# Nanobody mutations at the interface with a HipA N-terminal subdomain 1 domain-containing protein

Target, a HipA N-terminal subdomain 1 domain-containing protein from Bacteroidota: MINYLKQLFSKSEEPHADVEVLLPKGENATFELRVDKLVIGTLHCENGVWEFKYTEDFKKNGGNYNHIAGFSNLNKVYTNDSLWPFFQTRIPGLKQPAVKEILKKEHINESNELELLKRFGKKTISNPYELELV

Starting nanobody, numbered sequentially along the chain: QVQLVESGGGLVQAGGSLRLSCTASGYISNIYRMAWYRQAPGKERELVAAITRLGITKYADSVKGRFTISRDNTKNTVSLQMDSLKPEDTAVYYCNAKVQLRDDDDDYDFWGQGTQVTVSS

Predicted starting complex, target first:
Amino acid sequence: MINYLKQLFSKSEEPHADVEVLLPKGENATFELRVDKLVIGTLHCENGVWEFKYTEDFKKNGGNYNHIAGFSNLNKVYTNDSLWPFFQTRIPGLKQPAVKEILKKEHINESNELELLKRFGKKTISNPYELELV
Amino acid sequence: QVQLVESGGGLVQAGGSLRLSCTASGYISNIYRMAWYRQAPGKERELVAAITRLGITKYADSVKGRFTISRDNTKNTVSLQMDSLKPEDTAVYYCNAKVQLRDDDDDYDFWGQGTQVTVSS
Repeated sequence: MINYLKQLFSKSEEPHADVEVLLPKGENATFELRVDKLVIGTLHCENGVWEFKYTEDFKKNGGNYNHIAGFSNLNKVYTNDSLWPFFQTRIPGLKQPAVKEILKKEHINESNELELLKRFGKKTISNPYELELV
Repeated sequence: QVQLVESGGGLVQAGGSLRLSCTASGYISNIYRMAWYRQAPGKERELVAAITRLGITKYADSVKGRFTISRDNTKNTVSLQMDSLKPEDTAVYYCNAKVQLRDDDDDYDFWGQGTQVTVSS
């Protein structure tokens, strides 16, 4: 359970000082990190906070695959306020003219990691893993 | 090893402004996110603002619209511009860097010593 969720249940914007947590409304999603038919782990975004954990299937059946870079503990639930390098590198440099044109045309918020990951994160030339939105 | 040095704290009247600065040294090429945290007496340390190597920013709701985090691409410096300061912003402000040293290691957090910000009413 991400601690930020316990504080954020208003149906409307809360612009006053007694709301102390990040609340990106509608900013929830889950991705599966996959290779072939094996789901290695889940990446979850809940109100701007990221969570990664390995699946039980990977722990049992993934012996032919290396651990994911930066996630050396199979039993840990990793949390972070930003994408880790393994996922962040799937997003291209945002100042490139071709990327800026895509962001403008598709109305993607360049300050929103979730929107960026949904658009750019599925495949990378750096590794064989695919990140599937579920 | 990453070393972080903060500066720019001080005493300011409500409604005023301060600019905090944090300079990183050491194995800085592996920093993938820098942030400012703050801790008021009797409270837990909380995230104020963060910026990634791509320039993506995040803010706590309590400071959104008043504070701006920025990164100098030619220096290993992150800044926090704090405008419209309120007494509740009074805290020790800490610079933080998240680092991945090797592909197969967990991430590391490095912290500065902190700089006091006091906002009087």

All structures and binding outcomes here were predicted by computer, and none was measured.

## CDR1 and CDR2 with neighbouring CDR3 positions

The first step was Tyr32Trp + Asp104Trp. Binder Tyr32 hydrogen-bonded to target Asn80 and rested on Trp84 and Pro85, while binder Asp104 grazed target Gly70 and Ser72. The predicted effect on binding was unfavorable. Trp32 kept the packing but lost the hydrogen bond, and binder Arg33 and Leu54 also lost packing. The missing hydroxyl may have mattered, although Trp104 could have contributed.

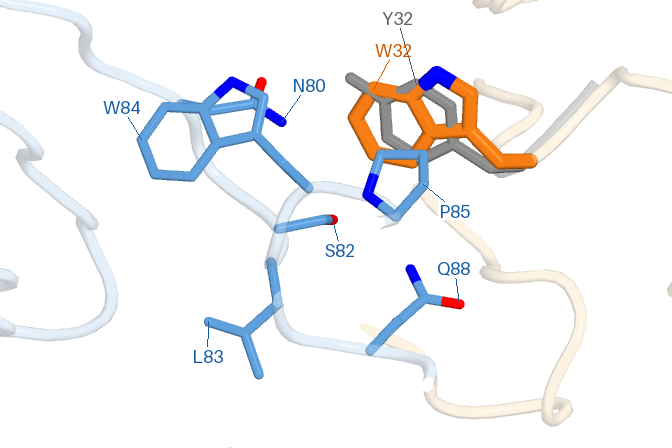
Tyr32Trp near target Asn80, Trp84 and Pro85, with the old side chain gray, the new one orange and target residues blue. Dashes in these pictures mark polar contacts in a single prediction; some don't hold up in repeat predictions, and the text doesn't count them.

Lys58Arg altered a CDR2 lysine that formed a salt bridge with target Glu113 and hydrogen bonds to the backbone of Gly48 and Asp81. Predicted binding went down sharply. Arg58 bonded to the backbone of target Leu22 and Asp81 without the salt bridge, and the binder shifted, bringing CDR3 against target Lys6. The bulkier guanidinium group apparently did not fit the original arrangement despite having the same charge.

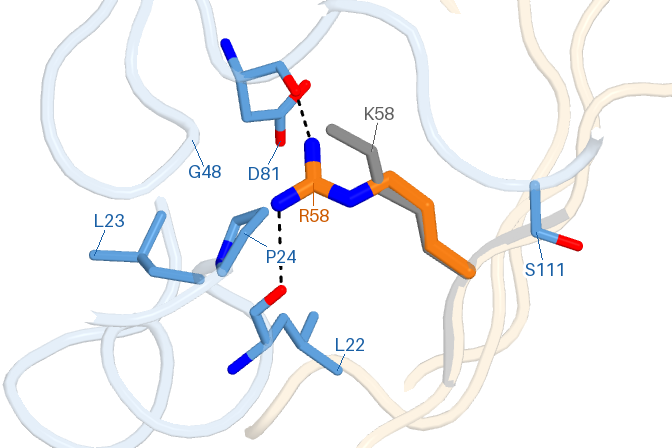
Lys58Arg near target Leu22, Gly48 and Asp81, with the old binder laid onto the new pose.

Tyr32Arg + Thr52Val replaced the same tyrosine and a CDR2 threonine lying at the edge of target Ser82, Gln88 and Glu113. In this variant, interaction with the target was predicted to be strongly disfavored. No reliable complex emerged. A flexible, charged arginine plausibly suited the target's Trp84 and Pro85 poorly, but its effect was not isolated.

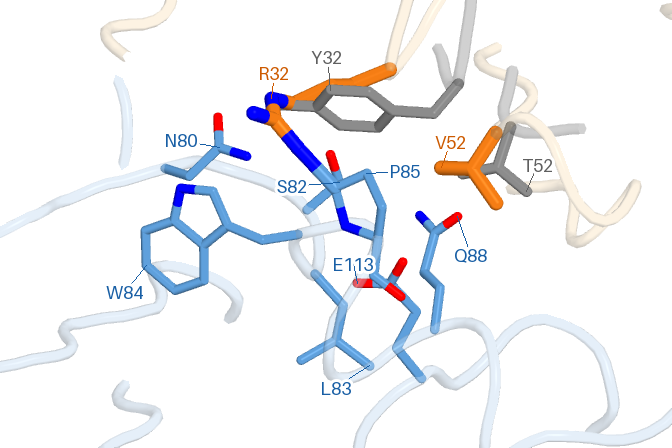
Tyr32Arg + Thr52Val near target Asn80, Trp84, Pro85 and Gln88.

Next came Arg53His + Leu54Gly + Lys98Thr. Binder Arg53 brushed target Gln88 and Thr89, binder Leu54 lay against Gln88 and Ile91, and binder Lys98 against Asn80. With these introduced, predicted affinity fell steeply, and the binder could not be placed with confidence. Shortening two contacting side chains at once may have removed too much surface.

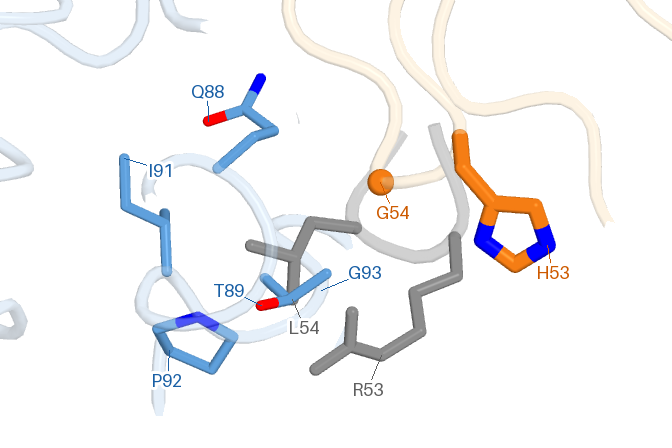
Leu54Gly and Arg53His near target Gln88, Thr89 and Ile91.

Leu54Gln changed only the leucine resting on target Gln88 and Ile91. Compared with the running best, still the starting design, it was predicted to bind better and was carried forward. Gln54 packed against target Gln88 and Pro92 and made a backbone-to-backbone hydrogen bond with Leu94. In the shifted pose, binder Ile56 reached target Ile91 and binder Thr57 gained a backbone hydrogen bond to Ser111, although binder Arg33 lost packing. A long, polar side chain probably suited this loop's exposed backbone and let CDR2 settle against it.

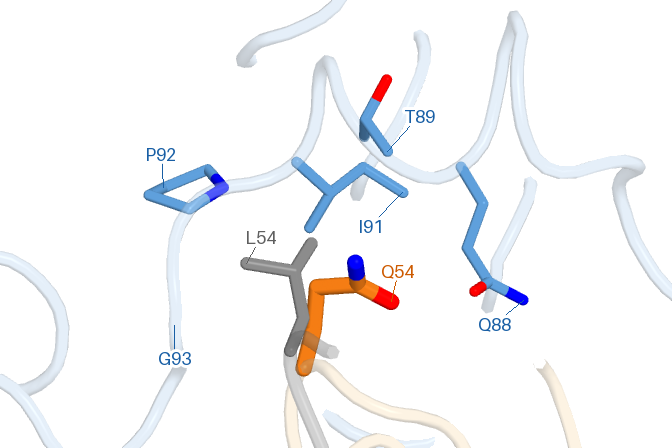
Leu54Gln near target Gln88, Ile91 and Pro92.

Tyr32Phe + Lys98Arg made two conservative exchanges. Binder Tyr32 still touched target Asn80 and Pro85, and binder Lys98 now formed a salt bridge with Asp81. The computed effect on binding was strongly unfavorable. Phe32 retained Pro85 packing but could not hydrogen-bond to Asn80. Arg98 kept the salt bridge and reached target Ser12 as the binder shifted toward Lys6. Either the lost hydroxyl or the larger cation could have been responsible.

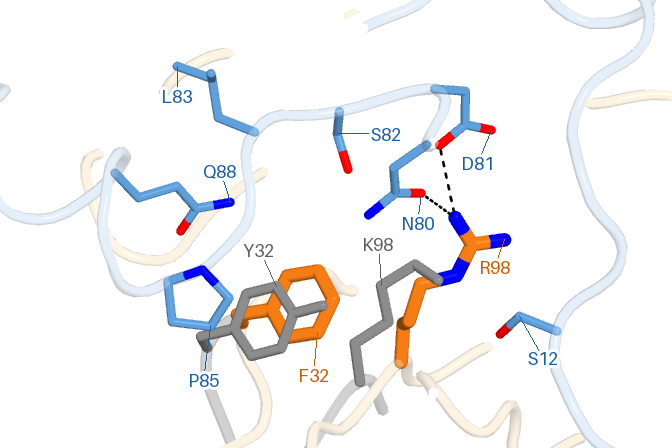
Tyr32Phe + Lys98Arg near target Ser12, Asn80, Asp81 and Pro85.

Tyr32Val + Gln54Leu + Asp106Tyr replaced the tyrosine, restored the leucine at binder position 54, and removed a CDR3 aspartate paired with target Lys76. Modelled binding dropped steeply, with no dependable pose. The reversal presumably gave up the earlier gain, while the other mutations removed a ring and a charge from separate contact sites.

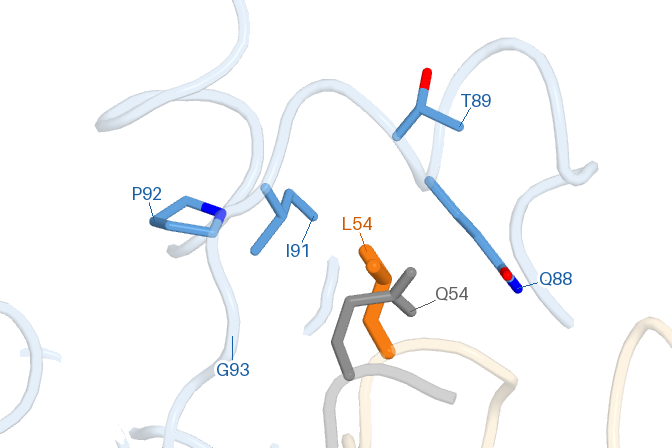
Gln54Leu near target Gln88, Ile91 and Pro92.

## CDR2 and the edges of the interface

The following step was Thr52Ser + Gly55Pro + Tyr59Met. Binder Thr52 packed against target Gln88, while binder Gly55 and Tyr59 only skimmed Leu94 and Leu22, respectively. Interaction was predicted to be favored in this variant, which became the running best. Pro55 lay against target Lys95, Ser52 eased away from Gln88, and Met59 made no persistent contact. The pose moved, and binder Gln54 gained hydrogen bonds to the backbone of target Gln88 and Ile91, though the salt bridge from binder Lys98 was lost. Proline may have stiffened the turn in a useful shape, but the three mutations were not tried separately.

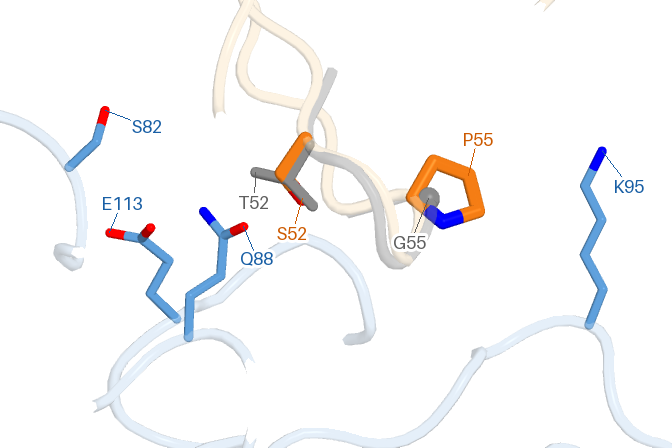
Thr52Ser and Gly55Pro near target Gln88 and Lys95.

Ile31Val + Gln100Val shortened a CDR1 residue with no stable target contact and a CDR3 residue lying against target Gly70 and Pro85. With both introduced, predicted affinity rose, and the pair was kept. Val31 remained out of contact and Val100 only grazed Pro85, so their own contacts did not explain the gain. It may have come from a shift in which binder Lys98 bonded to target Asn80 and regained its Asp81 salt bridge, even as binder Asp105 and Asp106 lost some contacts.

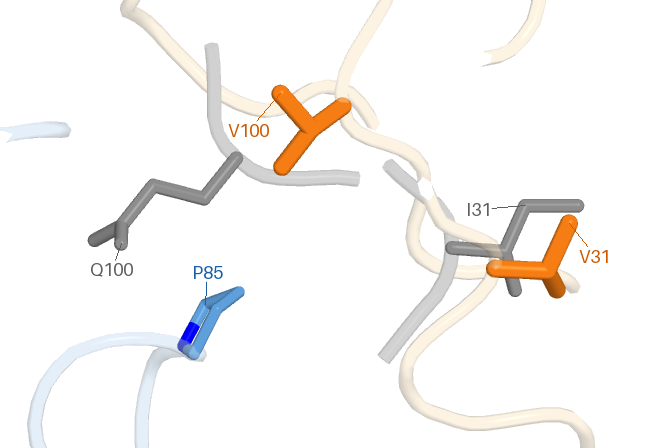
Gln100Val and Ile31Val with target Pro85, the old binder laid onto the new pose.

## Contacts around target Asn80, Asp81 and Gln88

Arg33Thr + Arg53Tyr + Thr57Val altered three polar residues. Binder Arg33 formed a salt bridge with target Asp81 and a hydrogen bond to Ser82, binder Arg53 brushed Gln88, and binder Thr57 made a backbone hydrogen bond to Ser111. Against the running best, predicted binding was worse. Thr33 and Tyr53 both engaged target Gln88, but Val57 lost the Ser111 bond, and in the altered pose binder Tyr32 lost its bonds to Asn80 and Gln88. The new contacts seemingly could not replace the salt bridge and hydrogen bonds.

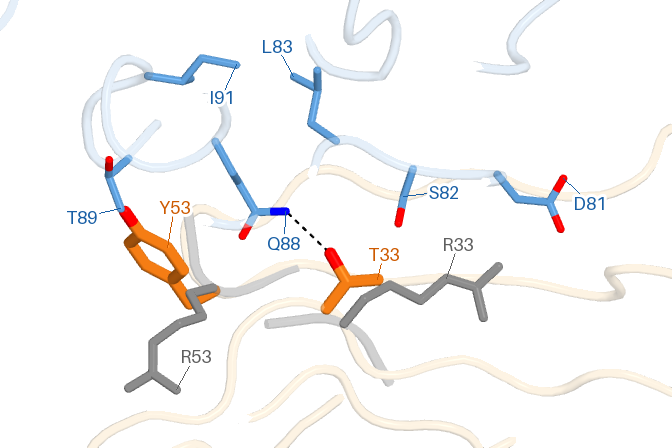
Arg33Thr and Arg53Tyr near target Asp81, Ser82 and Gln88.

In Asn30Val + Tyr32Ser, the binder's asparagine had only skimmed target Pro85, whereas its tyrosine bonded to Asn80 and Gln88 and packed against Trp84, Pro85 and Gln88. The predicted effect was markedly unfavorable. Val30 made no lasting contact, Ser32 kept only Pro85, and binder Lys98 lost hold of target Asn80. Serine's hydroxyl probably could not stand in for one carried on a long aromatic side chain.

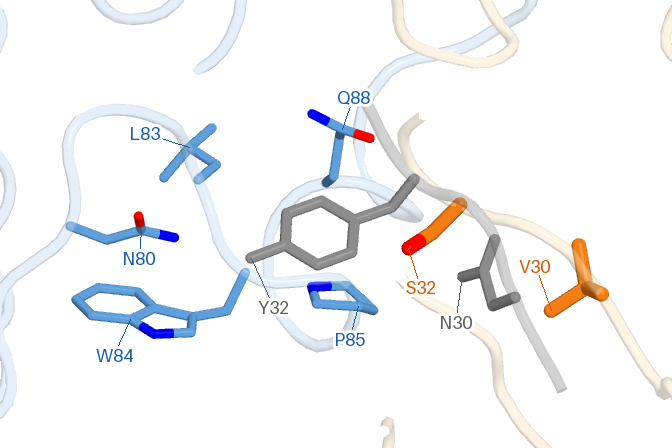
Tyr32Ser and Asn30Val near target Asn80, Trp84, Pro85 and Gln88.

Ser52Phe + Lys58Val + Asp106Asn came next. Binder Ser52 lightly touched target Gln88, binder Lys58 no longer had a stable contact, and binder Asp106 hydrogen-bonded to target Ser72. Predicted binding declined sharply, and no credible complex was obtained. Phenylalanine may have crowded a position previously held by small residues, but the existing contacts could not identify the cause.

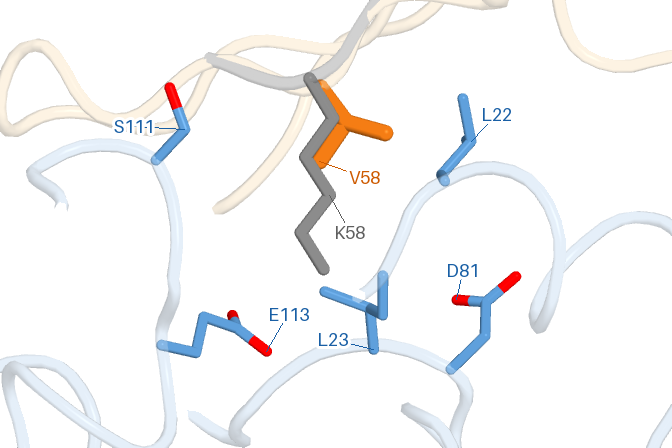
Lys58Val near target Asp81, Ser111 and Glu113, with the variant laid onto the earlier design's pose.

Tyr32Gln + Met59Val changed the binder tyrosine spanning target Asn80 to Gln88, along with a methionine that made no regular contact. Interaction was predicted to be heavily disfavored, and the pose was unresolved. Glutamine can hydrogen-bond but offers no ring to the target's Trp84 and Pro85, which was the likelier problem, although Val59 could have affected the binder's own structure.

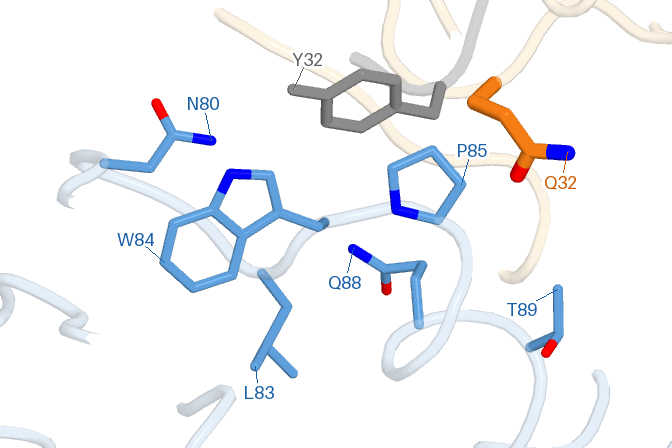
Tyr32Gln near target Asn80, Trp84, Pro85 and Gln88.

## Side-chain size in CDR3 and CDR2

Lys98Tyr + Asp105Tyr replaced a binder lysine touching target Asn80, Asp81 and Ser82 and a binder aspartate resting on Ala69. With these in place, computed affinity fell considerably. Tyr98 still bonded to Asn80, and Tyr105 gained a backbone hydrogen bond with target Gly70. However, the salt bridge from position 98 disappeared, and binder Tyr32 lost its Asn80 bond as the pose shifted. A neutral ring probably served this acidic site less well than lysine.

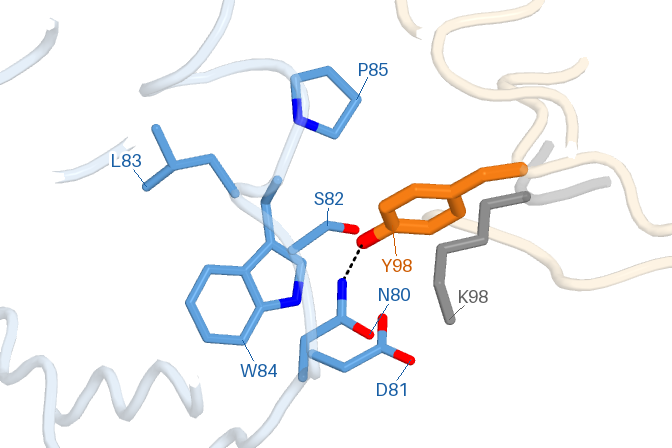
Lys98Tyr near target Asn80, Asp81 and Ser82.

Ser52Pro + Ile56Trp altered the binder serine beside target Gln88 and an isoleucine nestled among target Ile91, Ser111, Glu113 and Leu116. The variant was predicted to bind far worse than the running best and gave no trustworthy pose. Tryptophan may have overfilled that hollow, or proline may have distorted CDR2.

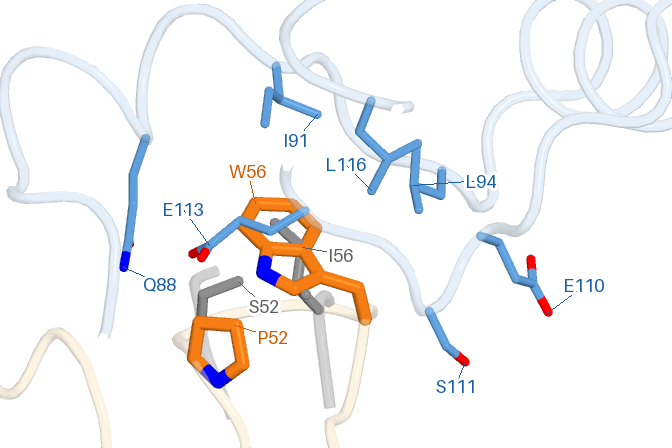
Ile56Trp + Ser52Pro near target Gln88, Ile91, Ser111, Glu113 and Leu116.

## The resulting interface

The best design overall carried Ile31Val + Thr52Ser + Leu54Gln + Gly55Pro + Tyr59Met + Gln100Val. It was predicted to bind far better than the starting nanobody, with a confidently modelled interface.

Final sequence: QVQLVESGGGLVQAGGSLRLSCTASGYISNVYRMAWYRQAPGKERELVAAISRQPITKMADSVKGRFTISRDNTKNTVSLQMDSLKPEDTAVYYCNAKVVLRDDDDDYDFWGQGTQVTVSS

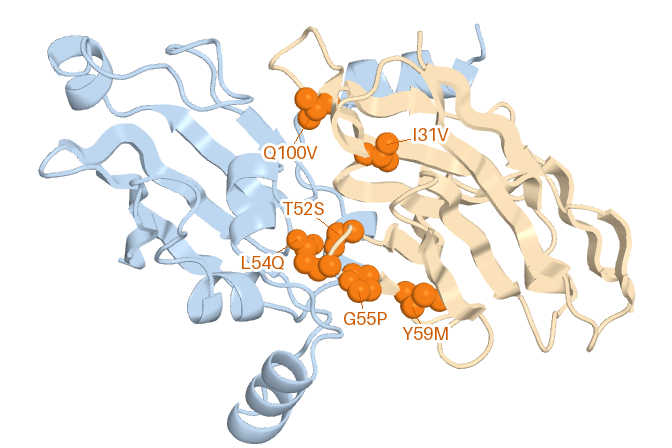
The whole final complex, with the target pale blue, the binder pale orange and side chains that differ from the start as orange spheres.

Around target Asn80 to Pro85, the predictions favored tyrosine at binder position 32, supplying both a ring and a hydroxyl, with Arg33 and Lys98 pairing with target Asp81. Along target Gln88 to Lys95, they favored glutamine at binder position 54, the only gain traced to a single mutation, beside a small residue at 52 and proline at 55. Binder Ile56 provided medium-sized hydrophobic packing against target Ile91 and Leu116, and binder Thr57 a backbone bond to Ser111. Binder Asp105 and Asp106 added peripheral contacts with target Ala69 and Ser72.

The predictions argued against replacing binder Tyr32, Arg33 or Lys98, and against large aromatic residues at 52 or 56, although all of these changes were tried only alongside other mutations. Arginine at binder position 58 was strongly disfavored on its own in the starting design, so conserving charge did not guarantee that predicted binding would be conserved.